# A nanobody interface with RsbRA

The target is the bacterial RsbT co-antagonist protein RsbRA: MKLWDGVLALPMIGTLDSQRTQVVMESLLQRIVDTGSEIAIIDITSVPTVDTLVAQHLLKTVTAIRLMGADAIISGVRPQIAQTIVHLGLDLQGIVTKANLADALGLALKRTGLTVTQAMR

The starting nanobody, numbered sequentially rather than by an antibody scheme: QVQLQESGGGLVQAGGSLRLSCAASGTIARIIAMGWYRQAPGKERELVASILSSGAANYADSVKGRFTISRDNAKNTVYLQMNSLKPEDTAVYYCAVLVDDAADGDYAYEYWGQGTQVTVSS

In silico complex, binder last:
């Protein structure tokens, strides 16, 4: 879902099988290329629990977004969810996280605005 | 495991051309995306071009119209054709690939090449 110029959001909902997960990721990557998006927000607010499959999907999606030249922000990460990811032994590799979508959007706007302002100066 | 072998770098005069190649080998179920990045001394690594399995390609603004990324799915190889080279293109160029796990595709691995030097003299 394109929220505005240069920013996409991907809501993740529940448990996905591996085939459906791959189709969703490929569609997101295609959308990033088609829209020229600089930032993608992965929202996990509707993900009730974090297990190995969810954590692996998050890492896979973030890695793919970064490879395509965009930044990734994960929204909907409460402290308990963050602890669970660490205990599962998965490293989000310095990925920026926010407690809710509104905070993630605020950061995305600041980064796109700051980047343009710095380049013009 | 996946190994990346980069080739095609070197020294070239401004206005010249080079073609970089990156061959992926090893246990490869599916390559989701492939790309080229570069890093000049004192600068952060930046995307040059990337390509999806669908063939959709993305380019940095600084190289659009001069560079072309392509892939050969049968050889698991990605190419970067670099034309109209400028001294500003001087950097170490890195190949990167994103590979699905062979089992069920729930986990993907990012692999990076060792880098190949491109030097464009004026």
């Amino acid at each position: 879902m394109k929220l505005w110029d240069g920013v996409l959001a991907l809501p993740m909902i529940g448990t996905l099988d591996s085939q459906r997960t791959q189709v969703v990721m490929e569609s997101l990557l295609q959308r990033i290329v088609d829209t020229g998006s600089e930032i993608a927000i992965i929202d996990i607010t509707s993900v009730p629990t974090v297990d190995t499959l969810v954590a692996q999907h998050l890492l896979k999606t973030v890695t793919a977004i970064r490879l395509m030249g965009a930044d990734a922000i994960i929204s909907g990460v409460r402290p308990q969810i963050a602890q669970t990811i660490v205990h599962l032994g998965l490293d989000l590799q310095g990925i920026v996280t926010k407690a809710n979508l509104a905070d993630a959007l605020g950061l995305a706007l600041k980064r796109t605005g700051l980047t343009v302002t710095q380049a013009m100066r | 495991q996946v190994q990346l072998q980069e080739s095609g770098g070197g020294l070239v005069q401004a206005g010249g051309s080079l073609r970089l190649s990156c061959a992926a080998s090893g246990t490869i179920a599916r390559i989701i995306a492939m790309g080229w990045y570069r890093q000049a001394p004192g600068k952060e690594r930046e995307l040059v071009a990337s390509i999806l399995s669908s063939g959709a390609a993305n380019y940095a603004d600084s190289v659009k119209g001069r560079f072309t990324i392509s892939r050969d799915n049968a050889k698991n190889t990605v190419y970067l054709q670099m034309n109209s080279l400028k001294p500003e293109d001087t950097a170490v160029y890195y190949c990167a690939v994103l590979v699905d796990d062979a089992a069920d595709g729930d986990y993907a691995y990012e692999y990076w090449g060792q880098g190949t030097q491109v030097t464009v003299s004026s």

Every structure and outcome here is a computed prediction, not a laboratory measurement.

## The binder's CDR loops

Trial 1 makes two swaps in CDR3, L98F/E110T. The template, meaning the best design so far, is the starting nanobody, which has no reliable placement on the target, so neither old residue has contacts to assign. L98F/E110T is predicted to weaken binding. The variant has no dependable pose either, leaving the effects of the added ring and the lost charge unexplained. Only swaps that improve on the template are carried forward.

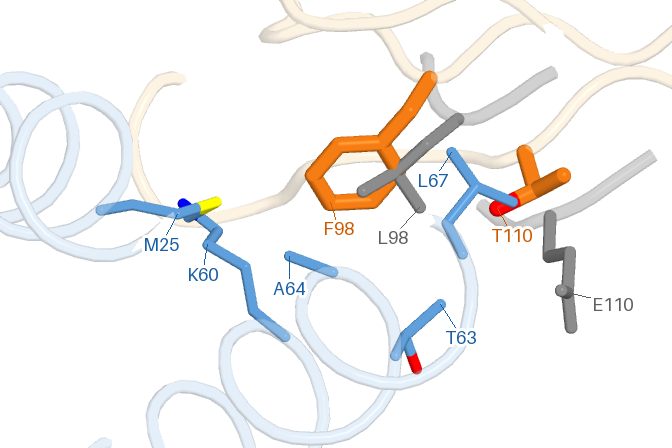
L98F/E110T, with old side chains in gray, new ones in orange, and target residues, including Lys60, Thr63 and Leu67, in blue. Only one of the repeated predictions is pictured each time, with dashes for its possible hydrogen bonds; a bond that most other predictions lack is treated as absent in the text.

Trial 2, D100S, replaces a CDR3 aspartate that has no assignable partner. The predicted effect on target engagement is negligible, and the template keeps Asp100. The new serine rests against target Gln22 and hydrogen-bonds to it, but this small polar contact apparently brings no net advantage.

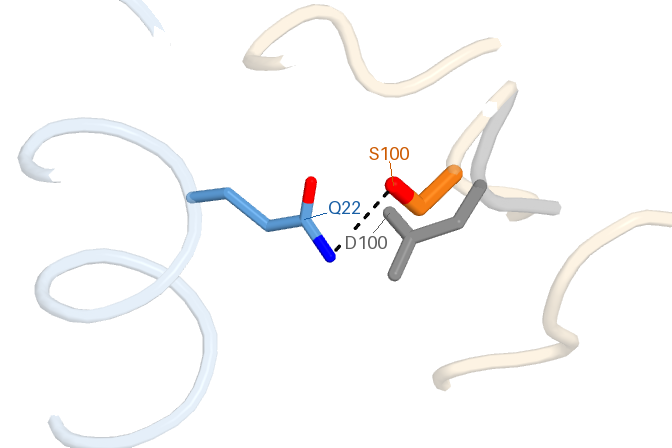
D100S beside target Gln22, with the old binder laid onto the new pose.

Trial 3, M34W/A108Y, puts large aromatic rings into CDR1 and CDR3, at positions whose contacts are undefined. The binder bearing them is expected to engage the target less tightly than the template does. It finds no convincing orientation, and the loss cannot be traced to either swap.

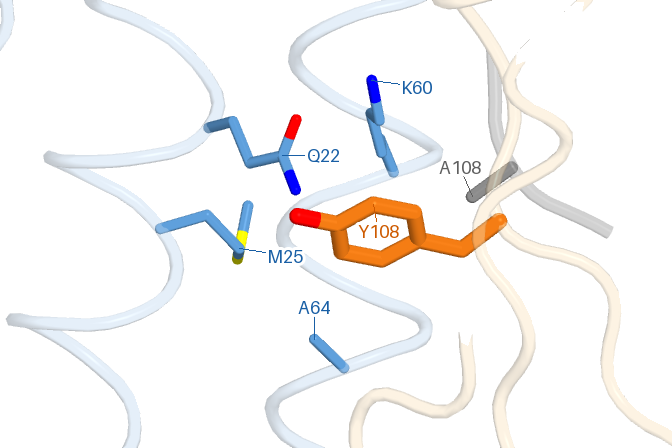
A108Y with target Gln22, Met25, Lys60 and Ala64.

Trial 4, L52Y, changes a CDR2 leucine, also without established contacts. Compared with the template, it is predicted to reduce affinity. No trustworthy pose emerges to show why, although the single swap suggests that this position suits leucine better than a longer, more rigid phenol.

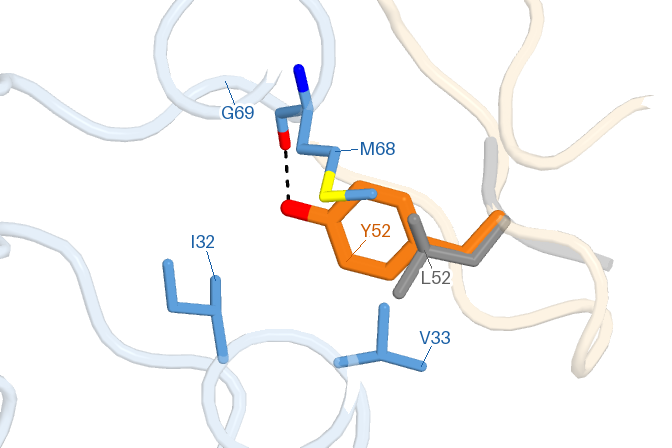
L52Y with target Ile32, Val33, Met68 and Gly69, the old binder laid onto the new pose.

Trial 5 combines S50R in CDR2 with D100T/A108M in CDR3; none of the old residues has a known partner. Versus the template, this variant is predicted to be the weaker binder. Its placement remains uncertain, so the changes in charge and bulk cannot be told apart.

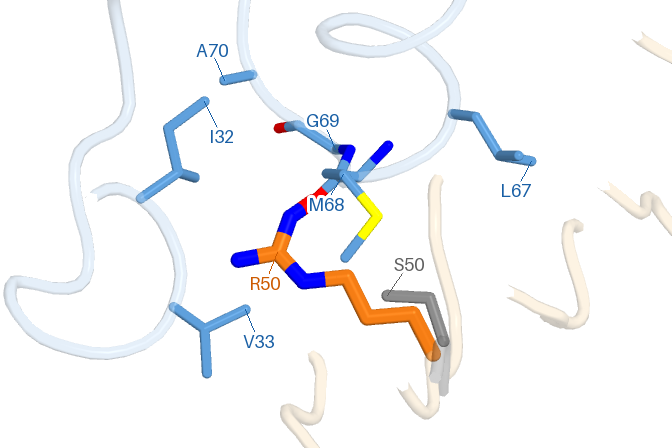
S50R with target Val33, Leu67, Met68 and Gly69.

## CDR2 and the neighbouring loops

Trial 6 joins I51V/A56L in CDR2 to G105P in CDR3, again starting from residues with no defined contacts. With these swaps, the complex is predicted to form far more readily, and the variant becomes the template.

The nanobody now has a definite pose. Its Leu56 lies against Gln30 and Val33 on a target helix, the backbone of Pro105 hydrogen-bonds to target Lys60, and Val51 makes no lasting contact. Leucine may supply nonpolar surface that alanine lacks, while proline may restrain a loop that glycine leaves flexible. Because the swaps arrive together, none can take the credit alone.

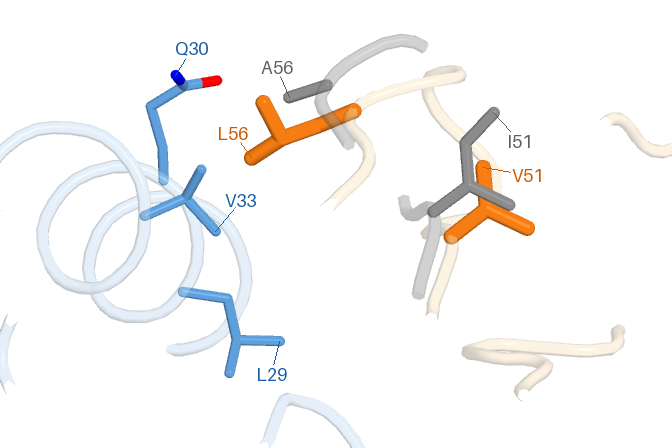
A56L and I51V with target Leu29, Gln30 and Val33.

Trial 7, L56E, puts an acid in place of the leucine that touches target Gln30 and Val33. This swap weakens predicted binding. Glu56 still reaches Gln30, but loses Val33 and sits close to target Asp34. Lost hydrophobic contact and repulsion between carboxylates are the likely costs, and the template retains Leu56.

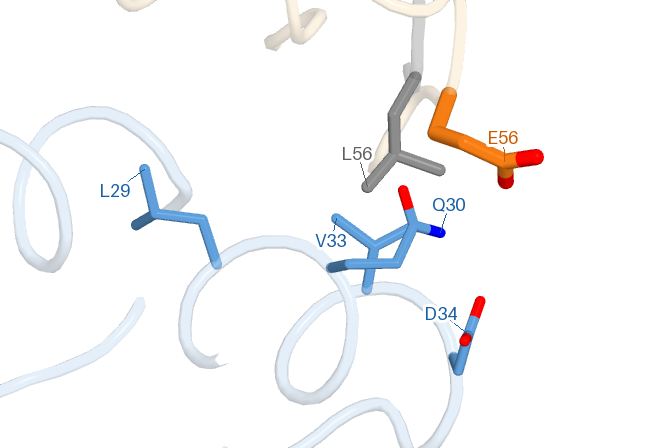
L56E with target Leu29, Gln30, Val33 and Asp34.

Trial 8 is S50E/A108E/E110M. In the template, Ser50 of CDR2 touches target Met68, while Ala108 and Glu110 of CDR3 touch target Lys60 and Thr63, respectively. Modelled target engagement is greatly reduced. The binder no longer settles into a credible pose, so there are no new contacts to read. A carboxylate beside the nonpolar methionine could be costly, but any of the swaps may contribute.

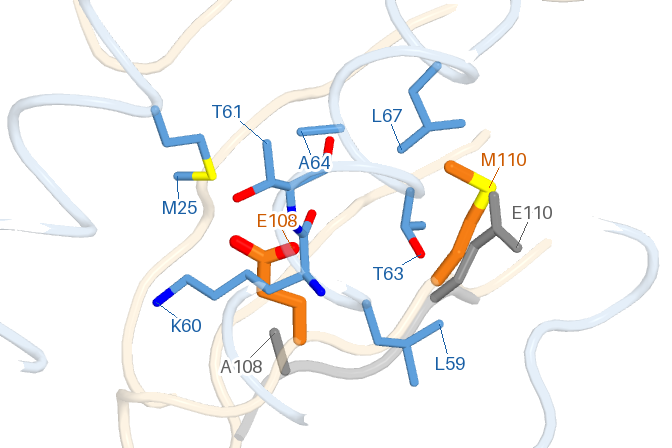
E110M and A108E with target Lys60, Thr63, Ala64 and Leu67, the variant laid onto the earlier design's pose.

Trial 9, A33Y, enlarges a CDR1 alanine that has no consistent contact with the target. The binder bearing A33Y is predicted to engage far less tightly than the template does. Its placement becomes unreliable, possibly because the space between this position and the target cannot hold a tyrosine ring.

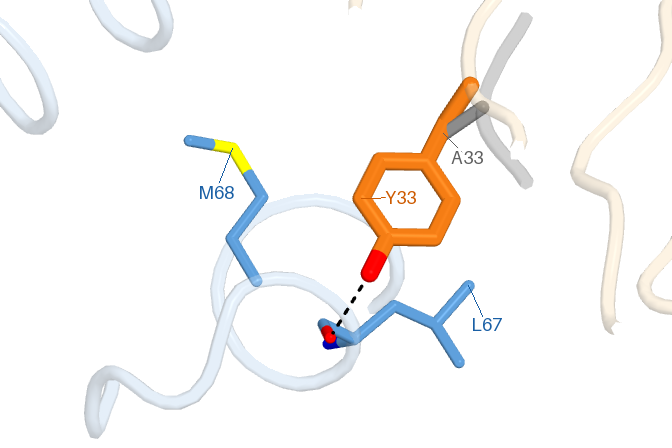
A33Y with target Leu67 and Met68.

Trial 10, N58I, replaces a CDR2 asparagine that leans on target Val33 and hydrogen-bonds to the backbone of target Met68. Compared with the template, N58I is predicted to reduce affinity sharply, and the defined pose is lost. Isoleucine is of broadly similar size, but its side chain cannot form hydrogen bonds. The amide's directional link to the target backbone probably helps hold the nanobody in register.

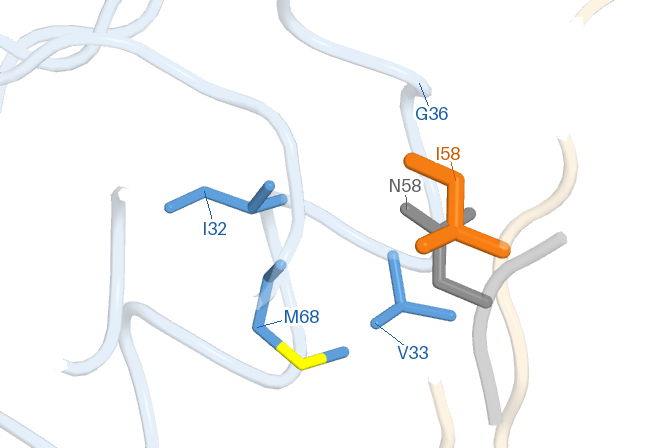
N58I with target Ile32, Val33, Gly36 and Met68.

## CDR3 and CDR1 along the target's helices

Trial 11, D106E, lengthens a CDR3 aspartate that hydrogen-bonds to target Ser18 and lies against Ser18, Leu53 and His57. Versus the template, the variant is expected to be about as good a binder, so Asp106 stays. Glu106 keeps the contacts with Leu53 and His57 but gives up Ser18, and binder Ile32 loses touch with target Met25. The lost contacts appear to be either minor or compensated.

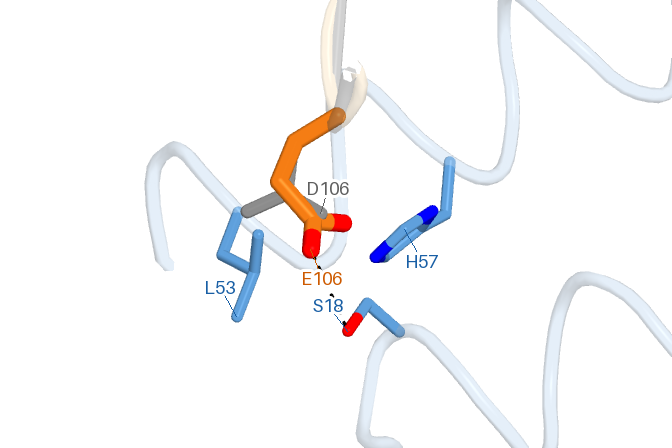
D106E with target Ser18, Leu53 and His57.

Trial 12, A33V, returns to the CDR1 alanine that lacks a steady partner. With this swap, the complex is predicted to form more readily, and the variant becomes the template.

Binder Val33 nestles against target Ala64, Leu67 and Met68. Elsewhere, binder Ser50 gains a hydrogen bond to the Met68 backbone, and binder Glu110 reaches Leu67. Taken with A33Y, this suggests a hydrophobic recess of limited size, which alanine underfills, tyrosine overfills and valine fits.

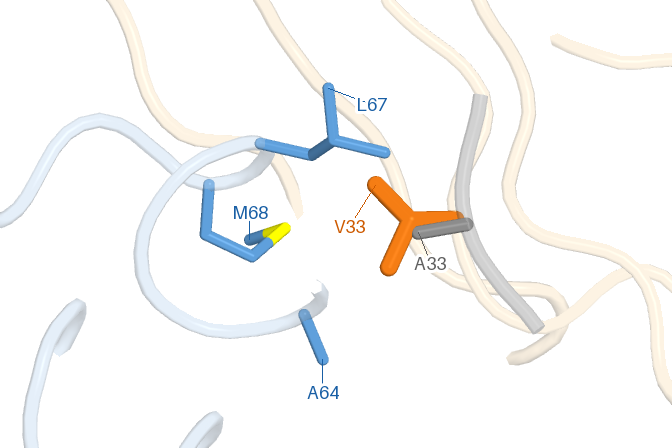
A33V with target Ala64, Leu67 and Met68.

Trial 13, Y107V, shrinks a CDR3 tyrosine that rests on target Gln56. The swap leaves predicted binding essentially as it is and is not adopted. Val107 touches the same glutamine, which implies that this contact needs neither the ring nor its hydroxyl.

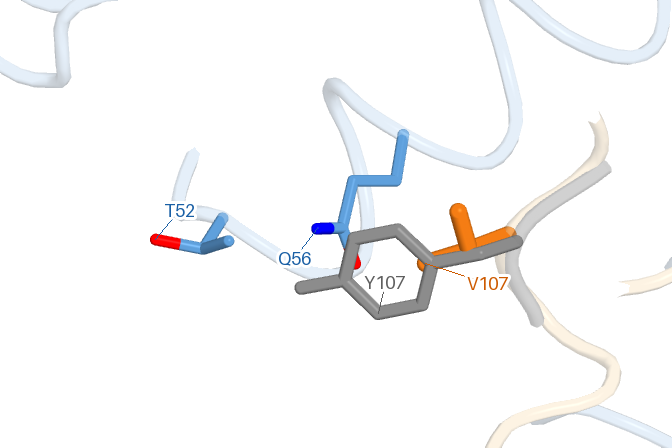
Y107V with target Thr52 and Gln56.

Trial 14, R30F, replaces the CDR1 arginine that forms a salt bridge with target Glu26. Computed target engagement is comparable to that of the template, which keeps Arg30. Phe30 cannot make the bridge and only grazes target Gln22. The ion pair may be worth little overall, as is common when water can solvate both charges.

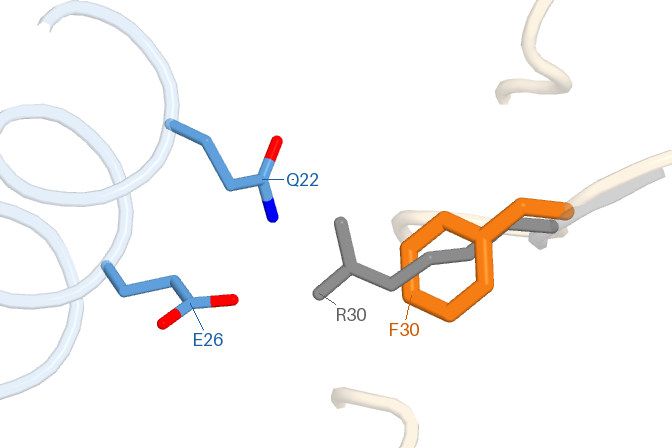
R30F with target Gln22 and Glu26.

Trial 15, E110A, trims a CDR3 glutamate that lies along target Thr63 and Leu67. The binder bearing E110A is expected to engage about as tightly as the template does, and Glu110 stays. Alanine just brushes Thr63, so the longer side chain's packing seems to add little, perhaps because it also brings a charge near nonpolar surface.

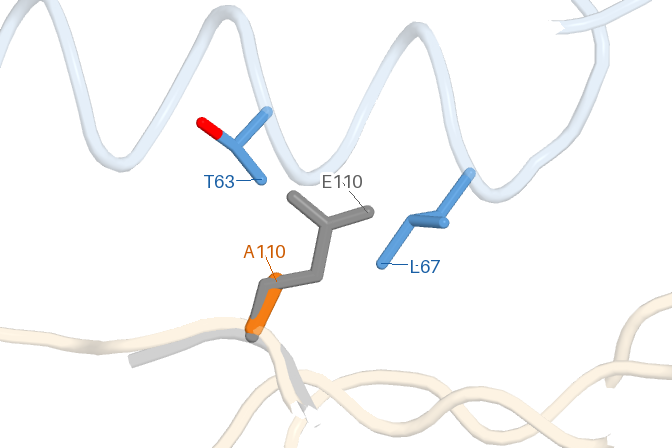
E110A with target Thr63 and Leu67.

Trial 16, L98I, exchanges a CDR3 leucine, seated on target Thr63 and Ala64, for its isomer. Compared with the template, L98I is predicted to reduce affinity greatly. Ile98 keeps Thr63 but trades Ala64 for target Leu67, while binder Glu110 loses its contact with Leu67. Since E110A gives up that last contact at no evident cost, the likelier cause is shape at position 98 itself. Isoleucine branches closer to the backbone and may fit less well over the small target alanine.

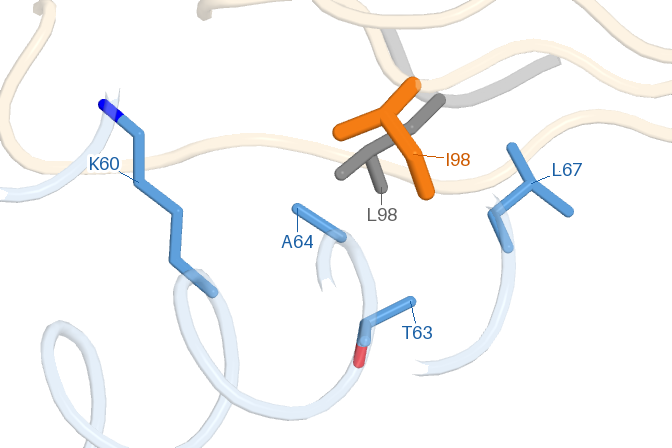
L98I with target Lys60, Thr63, Ala64 and Leu67.

## CDR2 and the contacts with target Lys60

Trial 17 is I32Q/S50E. Binder Ile32 in CDR1 touches target Met25 and Lys60, while Ser50 in CDR2 touches target Met68 and hydrogen-bonds to its backbone. Versus the template, the variant is predicted to be much the weaker binder, and it cannot be placed with confidence. Glutamine makes a hydrophobic contact residue polar, and glutamate adds charge and bulk beside the methionine. S50E also features in the large loss of trial 8, which makes it a suspect, but it is never tested alone.

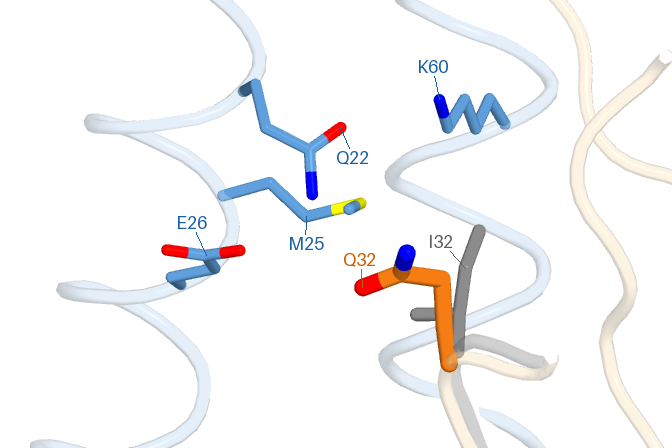
I32Q with target Gln22, Met25, Glu26 and Lys60, the variant laid onto the earlier design's pose.

Trial 18 is A57L/P105E. Binder Ala57 in CDR2 only skims target Val33, and Pro105 in CDR3 hydrogen-bonds through its backbone to target Lys60. With these swaps, the complex is predicted to form more readily, and both are carried forward.

Leu57 still makes only glancing contact, and Glu105 keeps the backbone bond, so proline is not required for it. The contact changes lie elsewhere: binder Leu56 now also reaches target Leu29 and Met68, while Ser50 loses its hydrogen bond to the Met68 backbone. CDR2 may be seated better, or the added acid may complement the lysine at a distance; the two swaps are not separated.

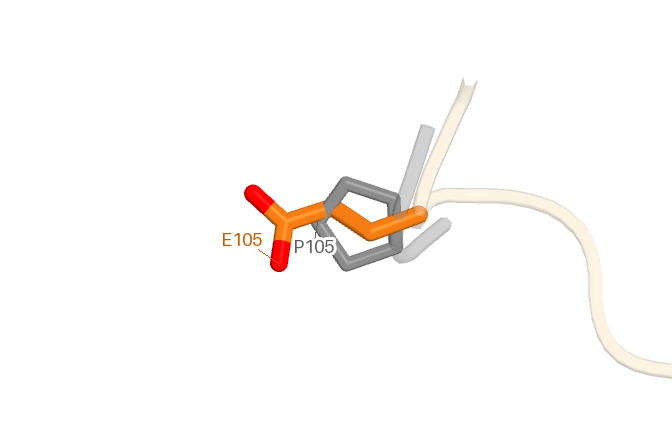
P105E, with no target residue close enough to be drawn.

## The whole interface

The best design overall comes from trial 18 and carries A33V/I51V/A56L/A57L/G105E. It is predicted to bind far better than the starting nanobody, with moderate confidence in the modelled interface.

Its sequence is: QVQLQESGGGLVQAGGSLRLSCAASGTIARIIVMGWYRQAPGKERELVASVLSSGLLNYADSVKGRFTISRDNAKNTVYLQMNSLKPEDTAVYYCAVLVDDAADEDYAYEYWGQGTQVTVSS

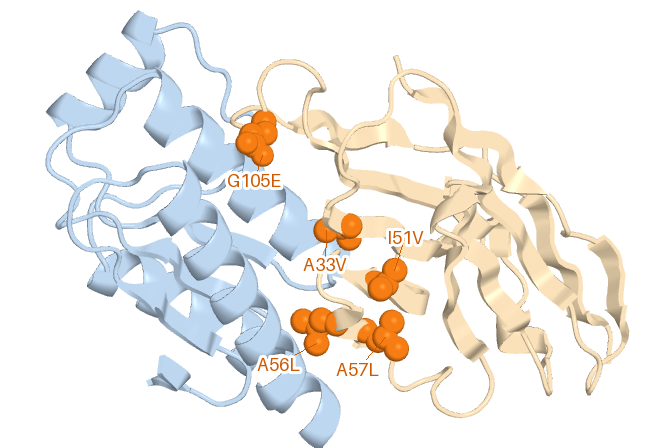
The final complex, with the target in pale blue, the binder in pale orange and the side chains that differ from the start as orange spheres.

The predictions favor a binder that covers the target's nonpolar patch of Leu29, Val33, Ala64, Leu67 and Met68 with closely fitting aliphatic side chains. On the binder, single swaps support valine at 33 and leucine at 56 and 98, together with a hydrogen-bonding asparagine at 58. Binder Ser50 and Leu52 add to this cover, as do framework Tyr37 and Trp112 on target Leu67. Nearby, target Lys60 is held by binder Ile32, Ala108, a salt bridge from Asp100 and the backbone of residue 105, although the separate worth of these contacts is unknown. Binder positions 30, 106, 107 and 110 each tolerate the swap tried there alone.

The predictions disfavor tyrosine at binder positions 33 and 52, an acid at 56 near target Asp34, and isoleucine at 58 or 98. Large charged residues at 50 also look unfavorable, though they appear only in combination with other swaps. Hydrophobicity alone is not enough on this surface: the favored side chains match the available space in size and branching, and preserve the polar link from Asn58 to the target's backbone.